# Fitting a nanobody to a weevil ACB domain

This site asks a binder to handle two kinds of chemistry at once. Its helices expose greasy side chains right beside several lysines, so covering the nonpolar surface also means coming close to positive charge.

The target is an ACB domain-containing protein from Curculionidae, the weevils, possibly just one domain of it: MIGQRENENLPIRFQSCLSLSNKRGCPPSTSDGLEIYGLLKQVTKGDINKPKPSAFNIVEKAKWDAWSKKKGLSKEEAMEEFIKTVRKAYSCTC

The starting binder is a 114-residue nanobody: QVQLVESGGGLVQVGGSLRLSCVVSGSSLIPVELGWYRQAPGKRREMVADIDSFGFTDYAGSVKGRFTISRDNAKKTSYLQMNNVKPEDTGVYYCRLYITSSYWGQGTQVTVSS

Computed backbone of the complex, before any changes:
Amino acid sequence: MIGQRENENLPIRFQSCLSLSNKRGCPPSTSDGLEIYGLLKQVTKGDINKPKPSAFNIVEKAKWDAWSKKKGLSKEEAMEEFIKTVRKAYSCTC
Amino acid sequence: QVQLVESGGGLVQVGGSLRLSCVVSGSSLIPVELGWYRQAPGKRREMVADIDSFGFTDYAGSVKGRFTISRDNAKKTSYLQMNNVKPEDTGVYYCRLYITSSYWGQGTQVTVSS
Repeated sequence: MIGQRENENLPIRFQSCLSLSNKRGCPPSTSDGLEIYGLLKQVTKGDINKPKPSAFNIVEKAKWDAWSKKKGLSKEEAMEEFIKTVRKAYSCTC
Repeated sequence: QVQLVESGGGLVQVGGSLRLSCVVSGSSLIPVELGWYRQAPGKRREMVADIDSFGFTDYAGSVKGRFTISRDNAKKTSYLQMNNVKPEDTGVYYCRLYITSSYWGQGTQVTVSS
């Protein structure tokens, strides 16, 4: 049952979802890609730890904004949101 | 057991190039993020570059445009291409791996000489 598997070890569910998304070759939309970027930063580094970039750096500002929106999420909360986002973005089973 | 082996460090002249490698072994899990950090004497360890499993990269402002991080998933290796090196790039360079937690290499010395 999907529900029983999803109640198991969250780091394992996170890794399985990551592995499946990488193997599918289904690129996310730009919006979903930024969401994934921010969530992965929150998982691997925690709360945003760098200053807001100059407005001239459009890509860097978008990345900074995406990460800063995840401030306060625990590692576990960010992993759960990553799984949800990937399921939505890829139409792939996680 | 997870192991990270850095290589490619050494002496390089100002304006020169050097390529660092970090090989990950001991895990079948996909590296969520691979990164390079550095520490100069008397300074804190600082992030230099990182790359996630989706290919997103980030760079410290001081190296942007000069350094390039890449990864080879088949070889479980990350690379840091260091171009146009400066004296302030001198330090011990550490590979960082995130899978379910962080792992660090033991470091490789890069020394930039004039």

Numbering runs sequentially along each chain and follows no antibody scheme. All structures and outcomes here are model predictions, plausible but untested by experiment. Each mutant is compared with the baseline, the best design up to that point.

## The lysine patch and neighbouring loops

With D50Q and Y98F, computed binding goes down. The binder's D50 in CDR2 forms salt bridges with target K41 and K45, whereas neutral glutamine keeps only a hydrogen bond to K45. In CDR3, F98 still rests against target V43 and T44 but lacks tyrosine's hydrogen bond to K75. Either loss could matter.

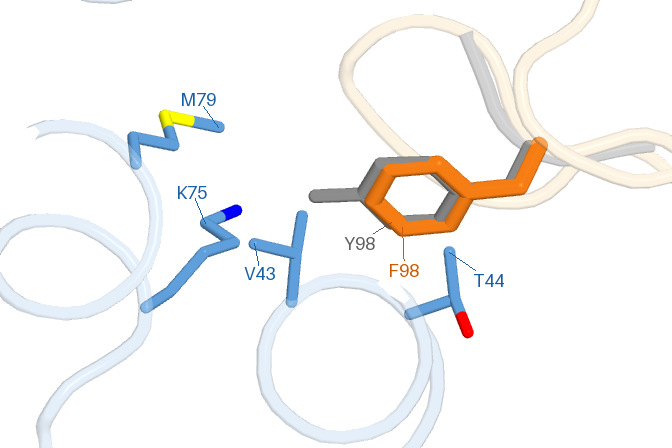
Y98F near target V43, T44, K75 and M79, with the old side chain gray, the new one orange and target residues blue. Throughout, dashed lines are the polar contacts of just the one model drawn; the text counts only contacts that most of the models share.

Combining E33R with Y98Q sends computed binding sharply down, and the model cannot place the binder reliably. E33 in CDR1 normally pairs with target K41 and K45 and hydrogen-bonds to T44, so arginine probably meets repulsion. Glutamine also removes the ring at binder position 98.

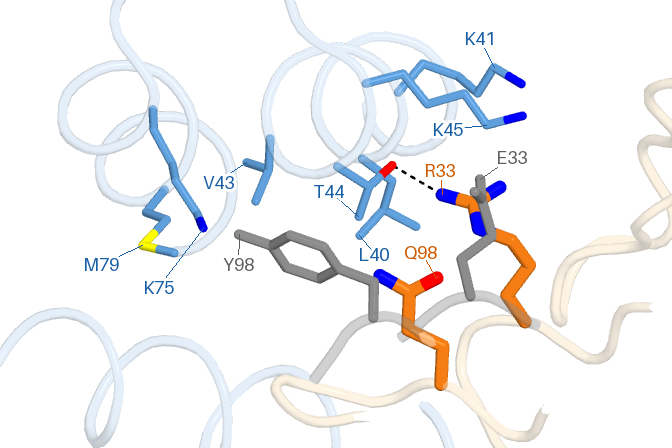
E33R and Y98Q with target K41, V43, T44, K45 and K75.

D50K with T100V also takes computed binding far down, leaving no trustworthy complex. The binder's T100 only grazes target P11, Q15 and K75, so the likelier culprit is the new lysine facing target K41 and K45.

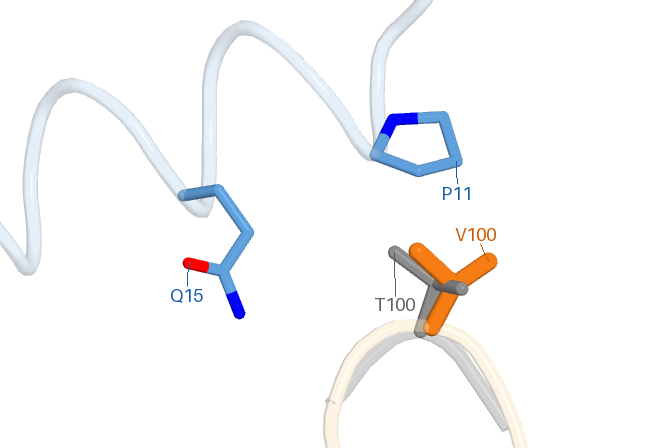
T100V overlaid on the baseline pose, near target P11 and Q15.

Computed binding goes down for L29V plus Y98D. Valine in CDR1 still touches target Q15. Aspartate keeps contact with target T44 but loses V43 and K75, forming no salt bridge despite its charge, which suggests that this spot prefers a ring. The binder's I30 also loses its hold on target Q15 and L18.

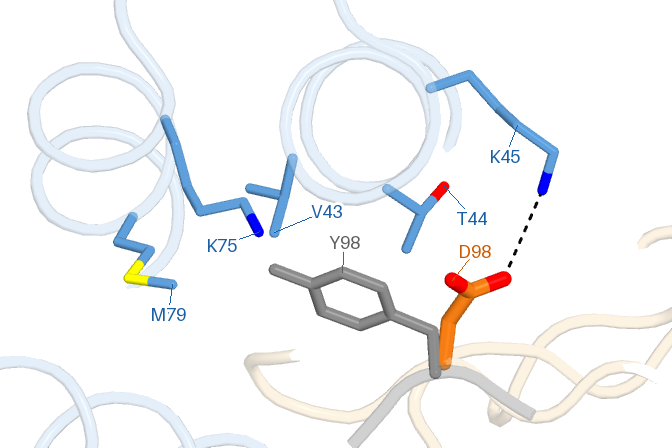
Y98D beside target V43, T44, K45 and K75.

## CDR1 and CDR2 along the helices

For S53D and F56P, computed binding goes a long way down and the binding mode becomes uncertain. In the baseline, S53 hydrogen-bonds to target N22 and F56 lies against target G33 and Y37. Proline may distort CDR2, or the added charge may fit poorly.

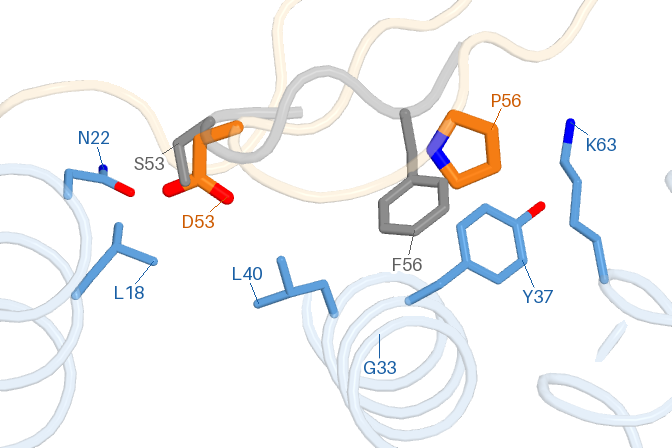
S53D and F56P overlaid on the baseline pose, with target L18, N22, G33 and Y37.

I30T together with D50V drives computed binding steeply down. Threonine preserves the backbone hydrogen bond to target Q15 and the contacts with L18 and S19. Valine gives up the salt bridges to target K41 and K45, and the binder's E33 loses target T44. Removing the acid looks the more costly change.

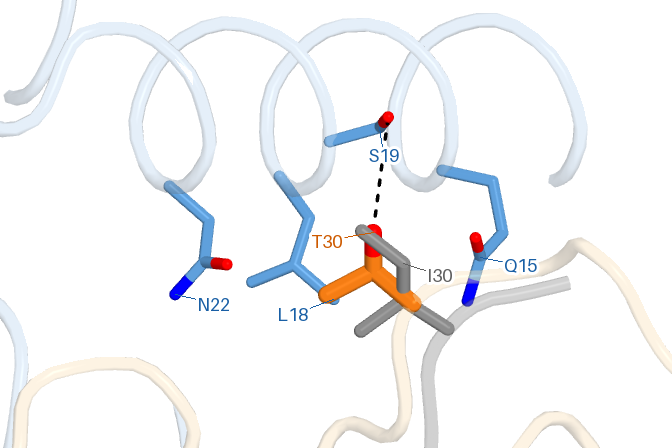
I30T against target Q15, L18, S19 and N22.

S53H with I99Y leaves computed binding about level, so the baseline stays. Histidine trades the bond to target N22 for hydrogen bonds to S21 and the L18 backbone. In CDR3, Y99 loses the backbone bond to target Q15 and only brushes the surface. Gains and losses may cancel.

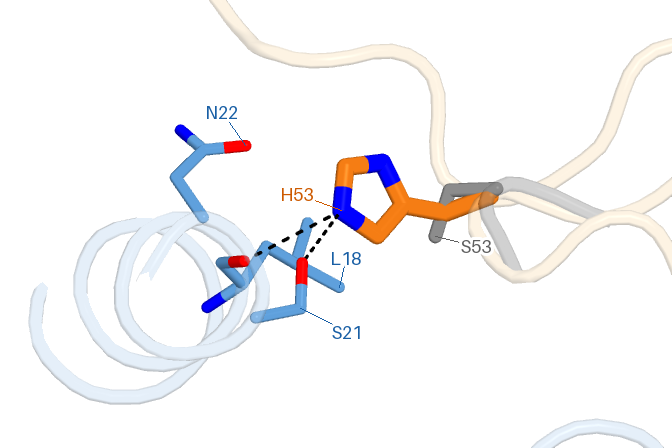
S53H among target L18, S21 and N22.

When F54Y accompanies D58W, computed binding goes down. Binder position 54 sits among target L18, I36, L40 and F82; tyrosine keeps these neighbours and adds a hydrogen bond to S21. Tryptophan leans on target K41 and K50 but forfeits aspartate's salt bridges to K41, K50 and K63 and its hydrogen bond to target Y37, probably the larger effect.

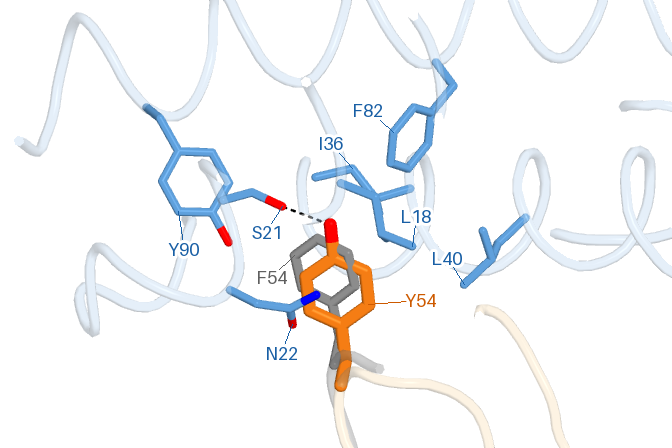
F54Y surrounded by target L18, S21, N22, I36, L40 and F82.

The mutant carrying E33V and S53L sees computed binding go down. V33 cannot pair with target K41 and K45 or hydrogen-bond to T44. L53 reaches target F14 and L18 but drops the bond to N22. The added greasy contact apparently fails to repay the polar losses.

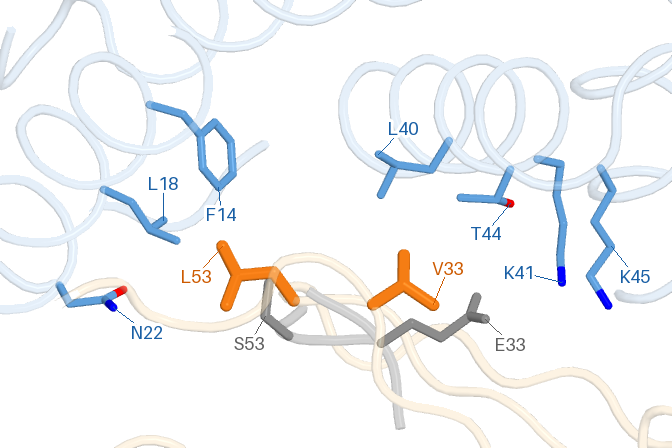
E33V and S53L with target F14, L18, N22, K41, T44 and K45.

## The aromatic contacts and their surroundings

Put F54Y and Y98F together and computed binding goes up, making this the new baseline. Y54 again hydrogen-bonds to target S21 and touches N22 while retaining its hydrophobic neighbours. F98 lies against target V43, T44 and K75, so the hydroxyl there seems dispensable.

Both substitutions appeared earlier in losing mutants, which points to their former partners, D58W and D50Q, as the liabilities. Their individual shares of this gain are unknown.

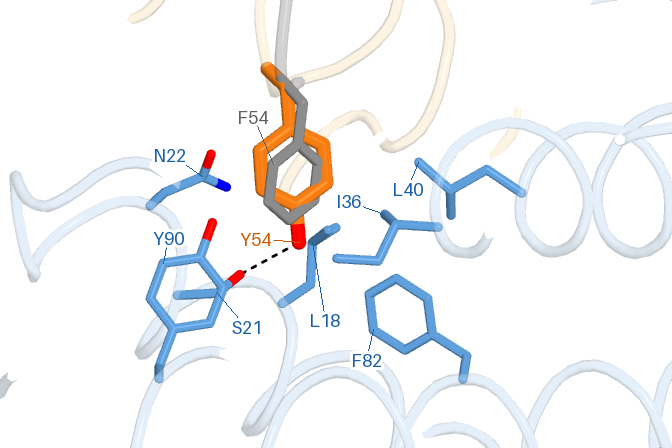
F54Y with target S21, N22, I36, L40 and F82.

S53Y and D58H bring computed binding down heavily. Y53 touches target L18 and N22 without serine's hydrogen bond. H58 hydrogen-bonds to target K50 but loses the salt bridges to K41 and K63 and the bond to target Y37. As with tryptophan, a ring seems a poor replacement for this acid.

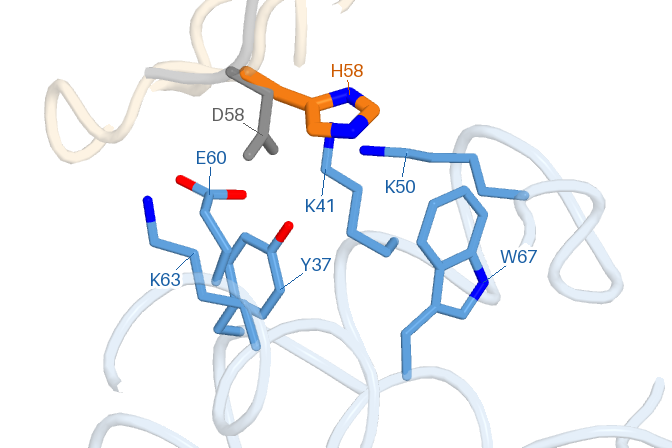
D58H near target Y37, K41, K50 and K63.

After Y54R and S101P, computed binding is far down, with no dependable docking arrangement. Arginine would put a charge among target I36, L40 and F82, where burial should be costly. S101 scarcely meets target K75, though proline could still reshape CDR3.

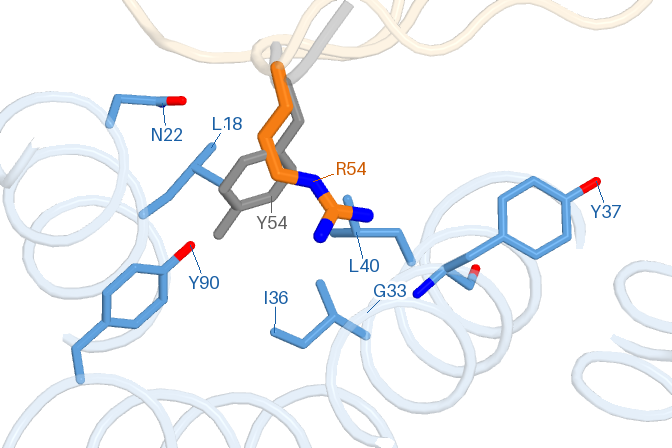
Y54R overlaid on the baseline pose, near target L18, N22, I36 and L40.

## Around the glutamine-bearing helix

I30A paired with R96Y makes computed binding go down. Alanine loses the backbone bond to target Q15 and the contact with S19. In CDR3, Y96 keeps arginine's hydrogen bond to the target T44 backbone and removes a positive charge near K45. That looks harmless, so the smaller side chain at binder position 30 is the likelier cause.

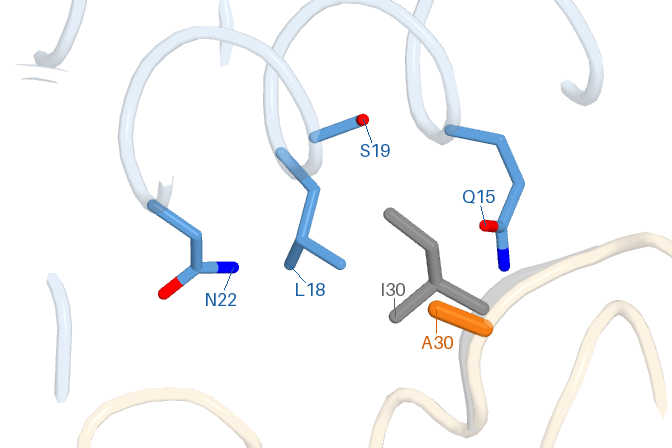
I30A beside target Q15, L18 and S19.

Computed binding likewise goes down with L29S and I30S. S30 retains the backbone bond to target Q15 but loses S19, while S29 hardly reaches Q15. The binder's F98 also loses target K75. Serines probably offer too little nonpolar surface to cover this helix.

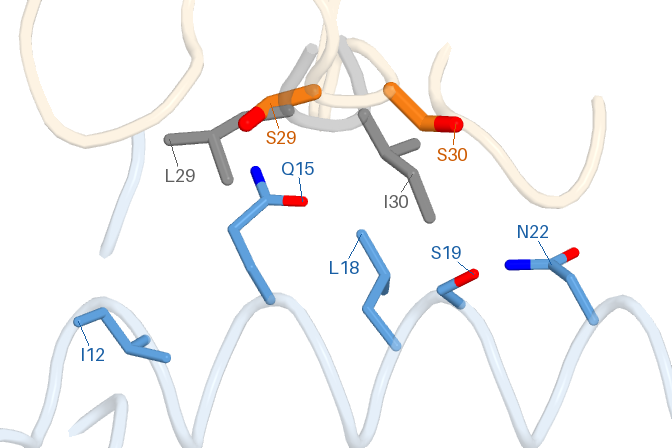
L29S and I30S along target I12, Q15, L18 and S19.

With D52N and I99T, computed binding goes up, and both join the baseline. N52 touches target L40 as aspartate did, and T99 keeps the backbone bond to target Q15, while the binder's Y54 loses target L18. These contacts do not explain the gain. One possibility is that D52, having no salt bridge to the target, is better off neutral beside a leucine.

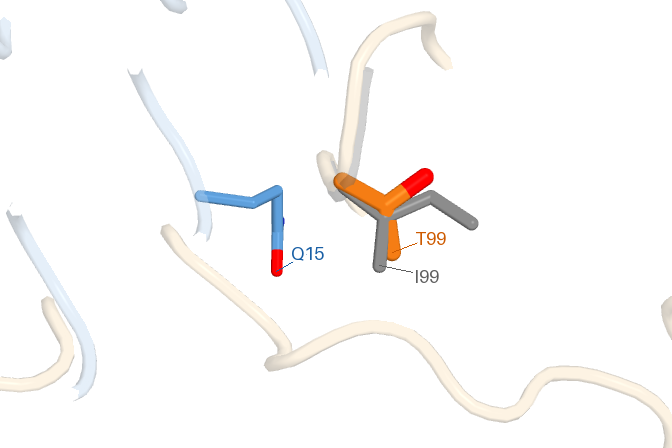
I99T next to target Q15.

I30V plus F56V moves computed binding up, and this pair is carried forward too. V30 keeps the backbone bond to target Q15 and touches L18, though no longer S19. V56 still meets target Y37, and the binder's Y54 picks up contact with target N22. Smaller hydrophobic side chains seem sufficient here, but why they help is unclear.

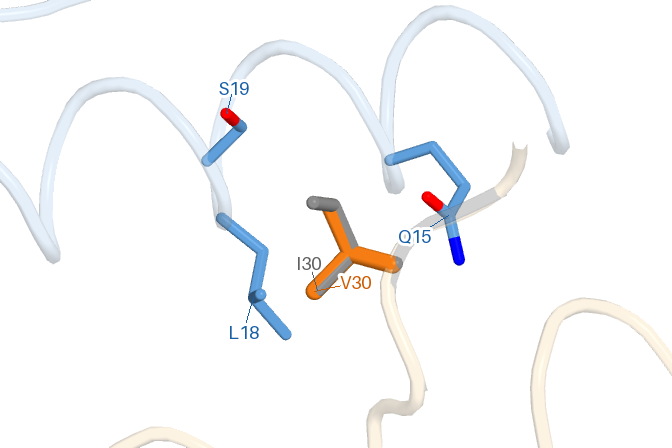
I30V against target Q15, L18 and S19.

P31F with S102E pulls computed binding far down, and the model settles on no convincing complex. Neither original residue has a lasting target contact, so the contacts offer no explanation. Proline may hold CDR1 in shape, or phenylalanine may crowd the target helix.

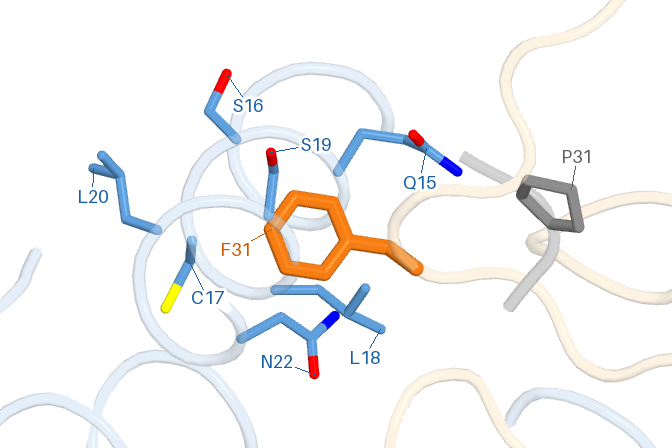
P31F overlaid on the baseline pose, near target Q15, L18, S19 and N22.

## What this target wants

The best design carries I30V, D52N, F54Y, F56V, Y98F and I99T. Its computed binding is far above the start's, and its interface is confidently predicted.

Its sequence is: QVQLVESGGGLVQVGGSLRLSCVVSGSSLVPVELGWYRQAPGKRREMVADINSYGVTDYAGSVKGRFTISRDNAKKTSYLQMNNVKPEDTGVYYCRLFTTSSYWGQGTQVTVSS

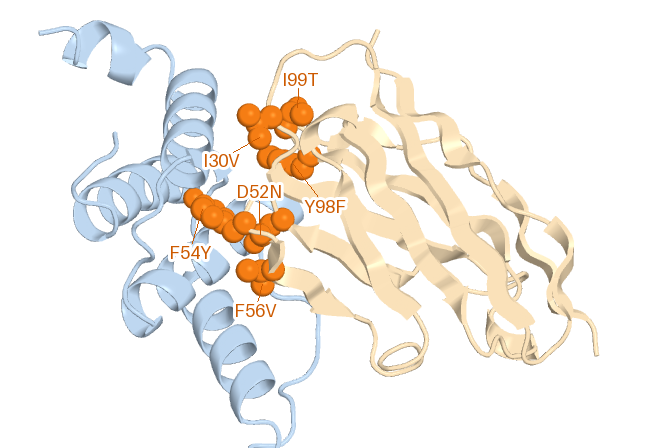
The final complex, with the target pale blue, the binder pale orange and side chains that differ from the start as orange spheres.

The predictions favor acids at binder positions 33, 50 and 58, facing target K41, K45 and K63. Every mutant that replaces one fares worse, although each also carries a second substitution.

They also favor aromatic rings at binder positions 54 and 98: tyrosine reaching target S21 from among I36, L40 and F82, and phenylalanine over target V43, T44 and K75. Valine suffices at binder positions 30 and 56, and neutral asparagine suits 52. Leucine 29 and the backbones of 30 and 99 hold target Q15, while serine 53 bonds to target N22.

The modelled results argue against positive charge facing the lysine patch, charged replacements for either ring, and alanine or serine at binder position 30. Adding or removing loop prolines also looks risky, even at positions that hardly touch the target.